# Reading a minibinder's interface with an SseB domain protein

The surface this binder covers combines strands, a loop and neighbouring helices, mixing hydrophobic side chains with lysines and arginines. It belongs to the target, an SseB protein N-terminal domain-containing protein from Planctomycetota.

Target sequence: MSEPQASNEADRLAADLLPTRMDELAMEGRNDTSVLNELWAMAFALPRWYFVGTGKFPNVQPLAVIIDKKPFAMAFTAKGRADEYARKHGVLAIGDKPSILSFKVESAVRRIVALQRVGVFGILFDDTRGGWCIPLQRLPDMFMHFKAGGPGQTGVDPGSKAEPGSDAGPSD

Starting minibinder, 81 residues: SRKEELKKQLQNLADILMENGLDVDDPEEKKRKYKKIKKEFKKVLKELLGSEEKAEEAMKAYKELGDNSEEFEKRVYEIEQ

Computed backbone of the complex, before any changes:
């Protein structure tokens, strides 16, 4: 009972923390617009986005943090990444305990865009993995673009295509 | 306005309830929090819609629509008129 739990925990953490295709794109695409577009196409293709919940019902909201004098809503591509962030940064939660929020991407976009009214500047994904971000002003147009069938959607699983040009070698 | 505030509260609560949007580690705490959230949800619906009958109709839509919170919100706006 307990021995498999210790091994299973390490396996779960490794699976949650393993570089994903999105992590690889984020590291490659800091200066490349076409790679950044593929990164966002994959982000909008996720089933859900994850957040650290703050506040009290009925007004619970995703955590926003000041970075370089601008508030960013902190978003995560997996629950484990949101848990890691909450644990590392001294958990602020709904009530007394940490709580993770998750929503379908369409609902998440609508909710996050609404934060502009209270001064939130952008959304930042996966800060514990270096992070990547966009201003909230850009988020609705990007969502509409990728909802209409953005790049990389022609029946190819993003992970199965193997990053063309991302491995320093011809992997196509 | 109060109506706009209620619509924001409804959106927040509906997304959480219908999409299982609050992940709480302790099962008993999760059950307790969702019970409170559902109670607040019904109160917001009654106040927004102005009648028990319309609130009950919205609660039927909530039960019918599964995790489709966007369609639920459309349904509430239809009932509101």
């Amino acid at each position: 009972m307990s021995e498999p739990q210790a091994s299973n925990e390490a396996d779960r953490l490794a699976a949650d923390l393993l570089p994903t295709r999105m992590d690889e794109l984020a590291m490659e695409g800091r200066n490349d617009t076409s790679v950044l577009n593929e990164l966002w196409a994959m982000a909008f293709a996720l089933p859900r986005w994850y957040f650290v919940g703050t506040g009290k019902f009925p007004n619970v909201q995703p955590l926003a943090v000041i970075i370089d004098k601008k508030p960013f809503a902190m978003a995560f591509t997996a629950k484990g990444r949101a848990d890691e962030y909450a644990r590392k940064h001294g958990v602020l939660a709904i009530g007394d305990k940490p709580s993770i929020l998750s929503f379908k991407v369409e609902s998440a976009v609508r909710r996050i865009v609404a934060l502009q009214r209270v001064g939130v500047f952008g959304i930042l994904f996966d800060d514990t993995r270096g992070g990547w971000c966009i201003p909230l002003q850009r988020l609705p147009d990007m969502f509409m673009h990728f909802k209409a069938g953005g790049p990389g959607q022609t029946g190819v699983d993003p992970g199965s295509k193997a990053e063309p040009g991302s491995d320093a070698g011809p992997s196509d | 306005s109060r109506k706009e505030e209620l619509k924001k509260q409804l959106q927040n609560l509906a997304d959480i309830l219908m999409e299982n949007g609050l992940d709480v580690d302790d099962p008993e705490e999760k059950k307790r929090k969702y019970k409170k959230i559902k109670k607040e949800f019904k109160k917001v619906l009654k106040e927004l819609l102005g009648s028990e009958e319309k609130a009950e109709e919205a609660m039927k839509a909530y039960k019918e629509l599964g995790d489709n919170s966007e369609e639920f919100e459309k349904r509430v706006y239809e009932i509101e008129q």

Nothing here is measured: structures and binding outcomes alike are computed. Each mutant alters the incumbent, the best binder so far, and is compared with it.

## 1. Leu22Trp

The Leu22Trp mutation is predicted to leave this binder far less able to bind the target. Leu22 sits in a binder loop against the target's Phe57. With tryptophan there is no reliable bound arrangement, perhaps because its double ring is too bulky.

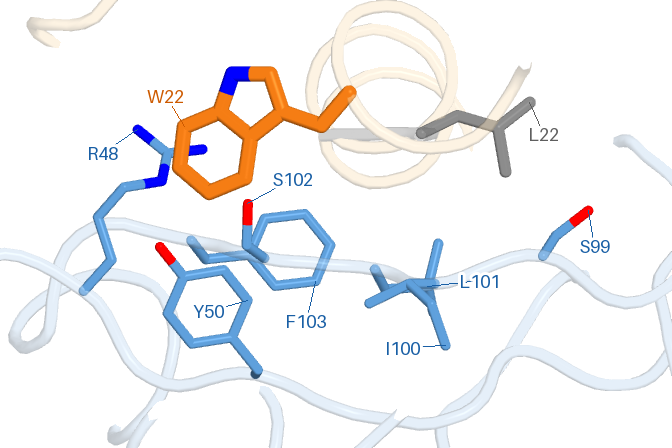
Leu22Trp overlaid on the incumbent's pose near target Leu101 and Phe103, with the old side chain gray, the new one orange and target residues blue. These views use one predicted model apiece and draw its polar contacts as dashes; a bond that most other predictions lack is treated as absent in the text.

## 2. Ile16Glu

With Ile16Glu, the binder is expected to bind much less avidly. Ile16, in helix 1, rests on the target's Phe103, and the mutant cannot be placed with confidence. Glutamate probably spoils a close hydrophobic fit and buries a charge as well.

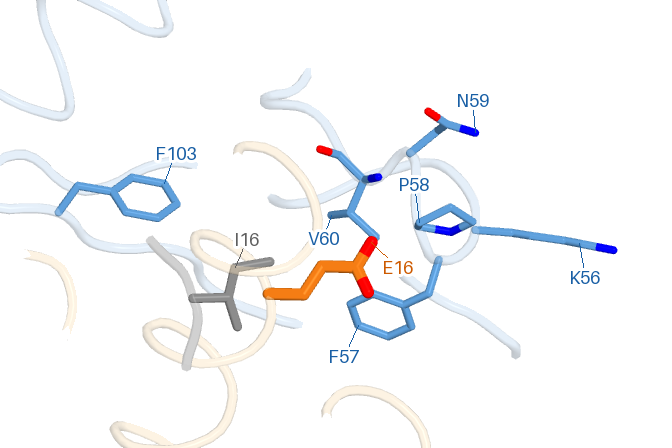
Ile16Glu overlaid on the incumbent's pose near target Phe57, Val60 and Phe103.

## 3. Asp15Gln + Leu22Phe

The binder is modified through Asp15Gln + Leu22Phe, and its predicted affinity falls. In helix 1, Gln15 still touches target Phe103 and Arg111, but trades aspartate's salt bridges to target Arg110 and Arg111 for a hydrogen bond to the latter. Phe22 keeps the contact with target Phe57 and adds Val60 and Leu101. More contact need not mean a better design, though neither mutation can be blamed separately.

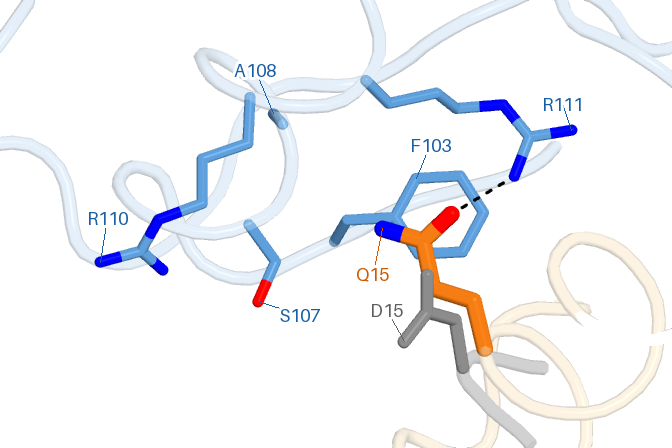
Asp15Gln beside target Phe103, Arg110 and Arg111.

## 4. Ile16Leu + Asp23Val

In the Ile16Leu + Asp23Val mutant, the binder's modelled hold is far weaker, and no dependable pose emerges. The loop residue Asp23 normally forms a salt bridge with target Lys79 and a backbone hydrogen bond with target Ile100. Valine cannot supply that charge, while leucine reshapes the side chain facing target Phe103. Either could be responsible.

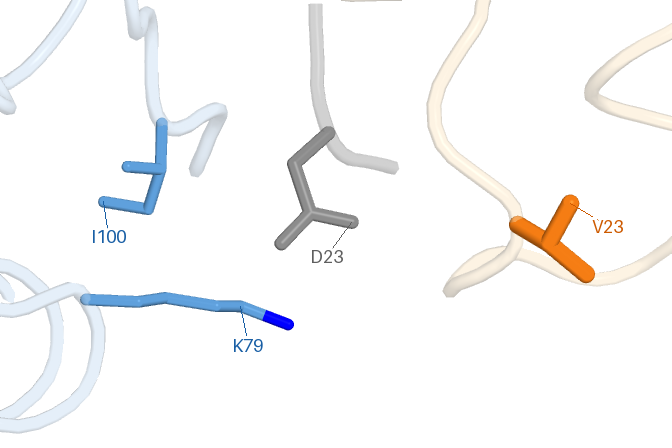
Asp23Val overlaid on the incumbent's pose near target Lys79 and Ile100.

## 5. Ile16Leu

Against the target, the Ile16Leu form is predicted to perform far worse than the incumbent. Its placement is again uncertain, so this mutation alone could account for the previous result. Leucine is just as hydrophobic but branches differently, suggesting that the surface at target Phe103 selects for shape.

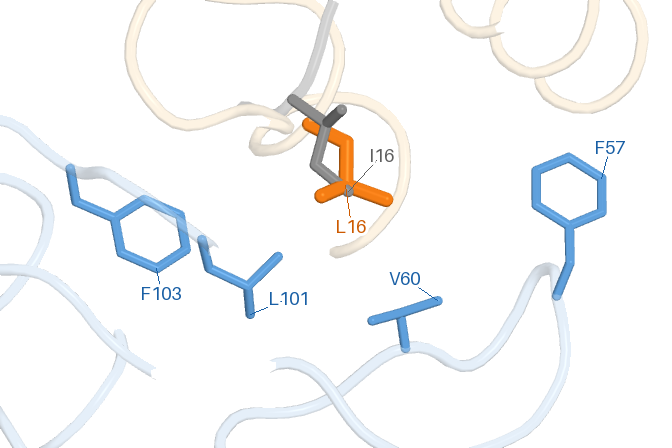
Ile16Leu among target Phe57, Val60, Leu101 and Phe103.

## 6. Gly21Phe

Carrying Gly21Phe, the computed complex appears far less stable than the incumbent. Gly21, in the binder loop, makes a backbone hydrogen bond with Ser102 on a target strand. The mutant has no convincing pose; that close approach may require a residue without a side chain.

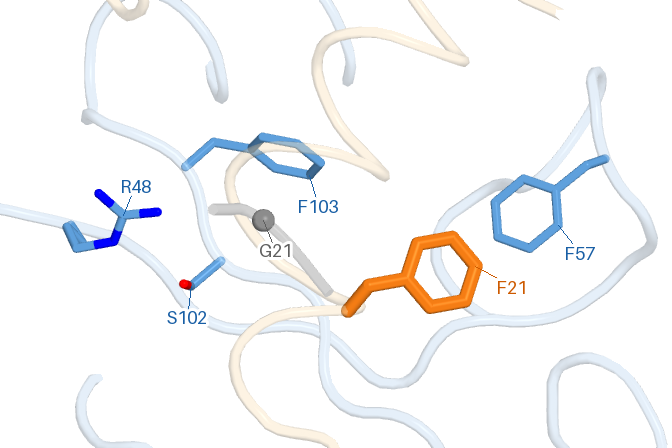
Gly21Phe overlaid on the incumbent's pose near target Arg48, Ser102 and Phe103.

## 7. Gln11Glu

The Gln11Glu mutation is predicted to leave the binder about as able to bind as before. Gln11, in helix 1, only grazes target Arg110 and Arg111, whereas glutamate forms a salt bridge with target Arg117. Water may compete for this pairing, limiting its value. The starting design remains the incumbent.

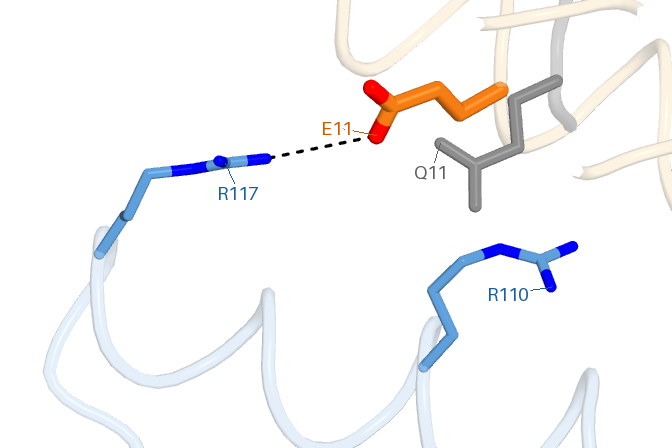
Gln11Glu with target Arg110 and Arg117.

## 8. Glu73Gln

With Glu73Gln, the binder is expected to bind much as before. Neither side chain at this helix 4 position makes lasting contact with the target, which likely explains why removing the charge matters little. The mutation is not kept.

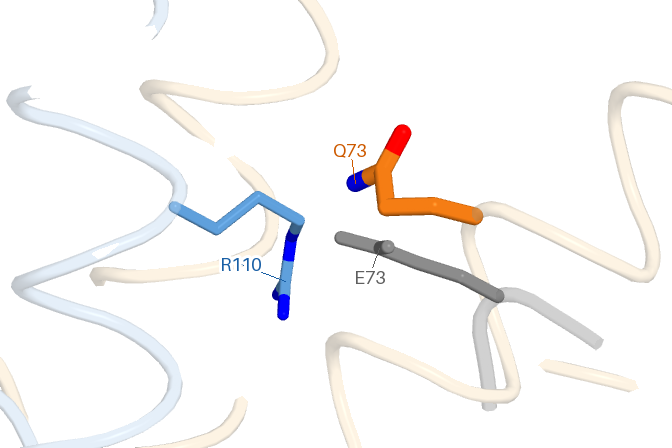
Glu73Gln shown with target Arg110.

## 9. Asp15Leu

The binder is modified through Asp15Leu, and its predicted affinity rises. Leucine gives up the salt bridges to target Arg110 and Arg111 but still lies against Phe103 and Arg111. An aromatic ring and an arginine's hydrocarbon stem plausibly suit leucine better than aspartate or polar glutamine.

Elsewhere, binder Glu4 pairs with target Arg117, and binder Ser69 and Glu70 engage target Arg110, although binder Asn12 loses its hydrogen bond to target Pro58. This mutant becomes the incumbent.

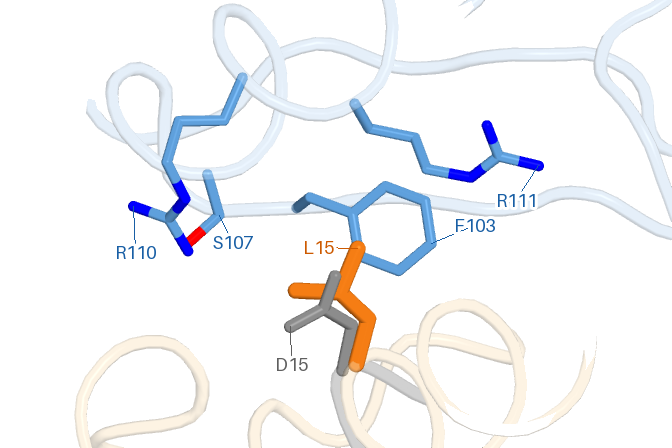
Asp15Leu beside target Phe103, Arg110 and Arg111.

## 10. Gly21Phe

In the Gly21Phe mutant, now carrying Leu15, the binder's modelled hold is far weaker. Once more no trustworthy pose forms. The improved helix apparently cannot compensate for disturbing the loop where it meets target Ser102.

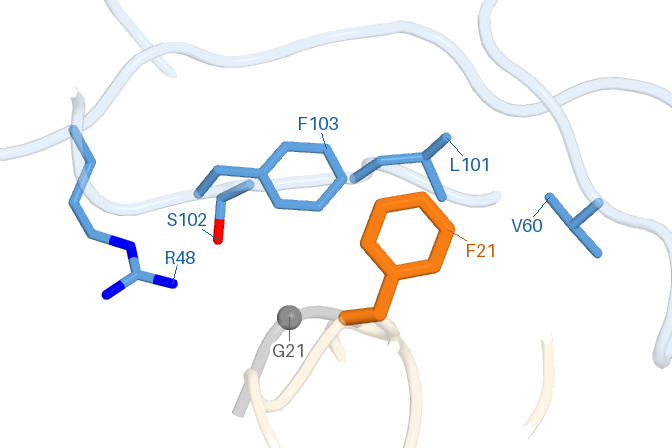
Gly21Phe near target Arg48, Leu101, Ser102 and Phe103.

## 11. Lys8Phe + Glu73Asp

Against the target, the Lys8Phe + Glu73Asp form is predicted to outperform the incumbent. Lys8, in helix 1, merely brushes target Val118. Phenylalanine settles against target Arg111 and Leu115, adding nonpolar contact, and its backbone hydrogen bonds to that arginine. Binder position 73 still has no steady partner, so Phe8 is the likelier contributor, though it is not tested alone. Both mutations carry forward.

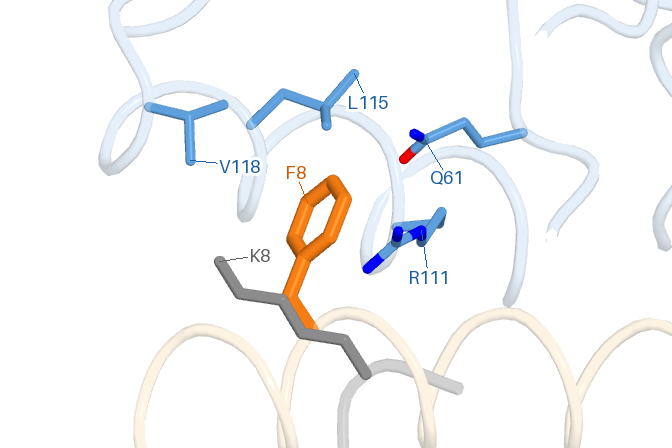
Lys8Phe among target Arg111, Leu115 and Val118.

## 12. Glu70Pro

Carrying Glu70Pro, the computed complex appears about as stable as the incumbent. Glu70, in helix 4, forms a salt bridge with target Arg110 but also sits near the negative charge of target Glu106. Proline still touches the arginine while removing both attraction and repulsion, which may cancel out. Glu70 stays.

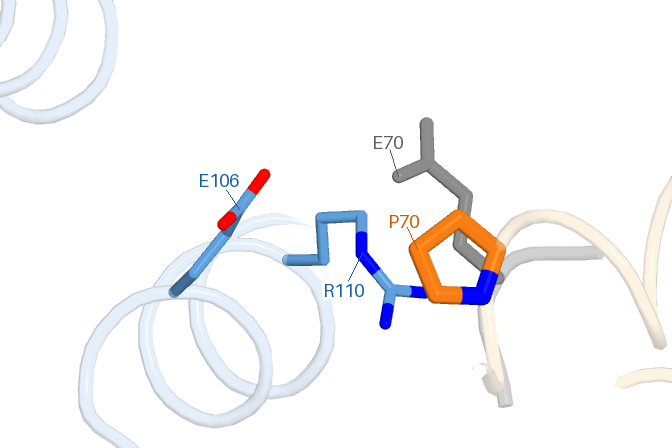
Glu70Pro beside target Glu106 and Arg110.

## 13. Lys33Thr

The Lys33Thr mutation is predicted to leave binding essentially unchanged. In helix 2, threonine preserves lysine's contact with target Phe57 but drops a hydrogen bond to the backbone of target Ile94. That bond seems dispensable, and the incumbent stands.

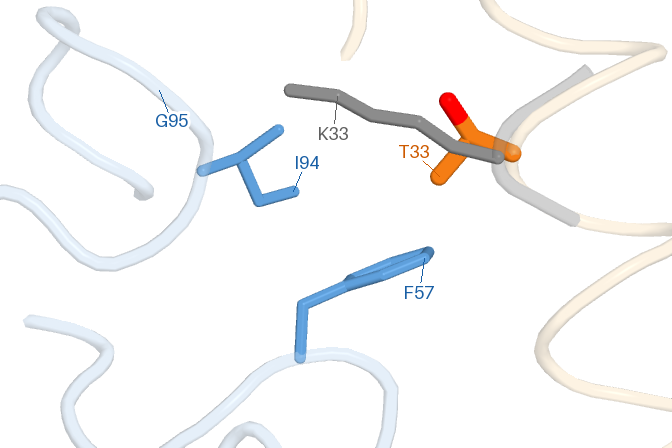
Lys33Thr near target Phe57 and Ile94.

## 14. Gly21Ile

With Gly21Ile, the binder is expected to bind far less avidly. Ile21 retains the backbone bond to target Ser102 and presses against Ser102 and Phe103. However, binder Ile16 loses contact with target Leu101 and Phe103, and binder Glu19 loses its backbone bond to target Arg48. Making room for a side chain seems to dislodge the neighbours, so glycine stays.

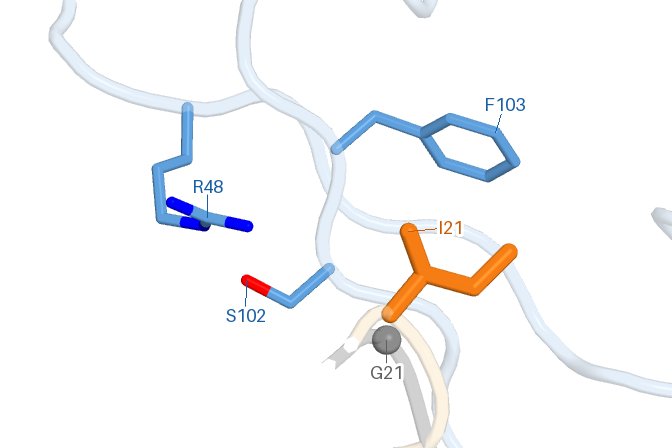
Gly21Ile beside target Arg48, Ser102 and Phe103.

## 15. Lys36Ile

The binder is modified through Lys36Ile, and its predicted affinity rises. Lys36, in helix 2, leans on target Phe57; isoleucine covers both Phe57 and Pro58. A branched, uncharged side chain probably matches this nonpolar stretch of loop better. The mutation is kept.

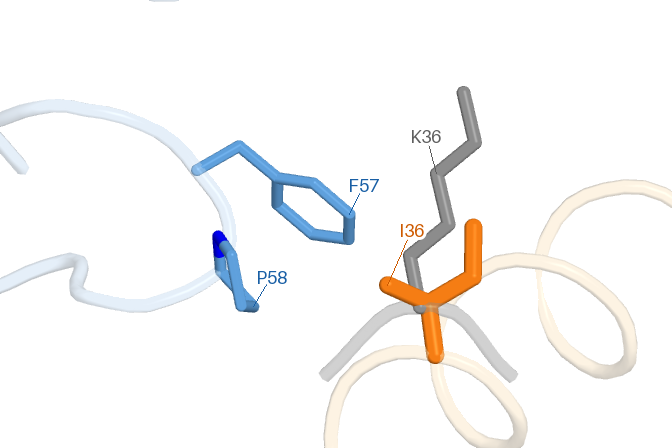
Lys36Ile against target Phe57 and Pro58.

## What this target wants

The best design overall carries Lys8Phe + Asp15Leu + Lys36Ile + Glu73Asp. It has a confidently modelled interface and is predicted to perform far better than the start.

Final sequence: SRKEELKFQLQNLALILMENGLDVDDPEEKKRKYKIIKKEFKKVLKELLGSEEKAEEAMKAYKELGDNSEEFDKRVYEIEQ

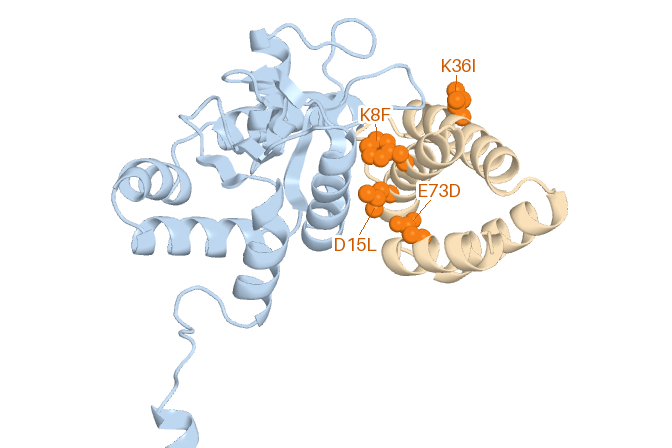
The final complex, with the target pale blue, the binder pale orange and side chains that differ from the start as orange spheres.

The predictions favor a hydrophobic face on binder helix 1: leucine at 15 against target Phe103 and Arg111, isoleucine at 16 against target Leu101 and Phe103, and probably phenylalanine at 8 against target Arg111, Ala114 and Leu115. On helix 2, they favor isoleucine at 36 over target Phe57 and Pro58.

In the binder loop, they favor glycine at 21, pairing with target Ser102, and leucine at 22. The best design also keeps polar contacts from binder Asn12, Glu19 and Asp23, though none is tested alone.

The changes to avoid, by these predictions, are bulky residues at binder position 21, tryptophan at 22, and glutamate or even leucine at 16. The charge changes tried at 11, 33, 70 and 73 offer little.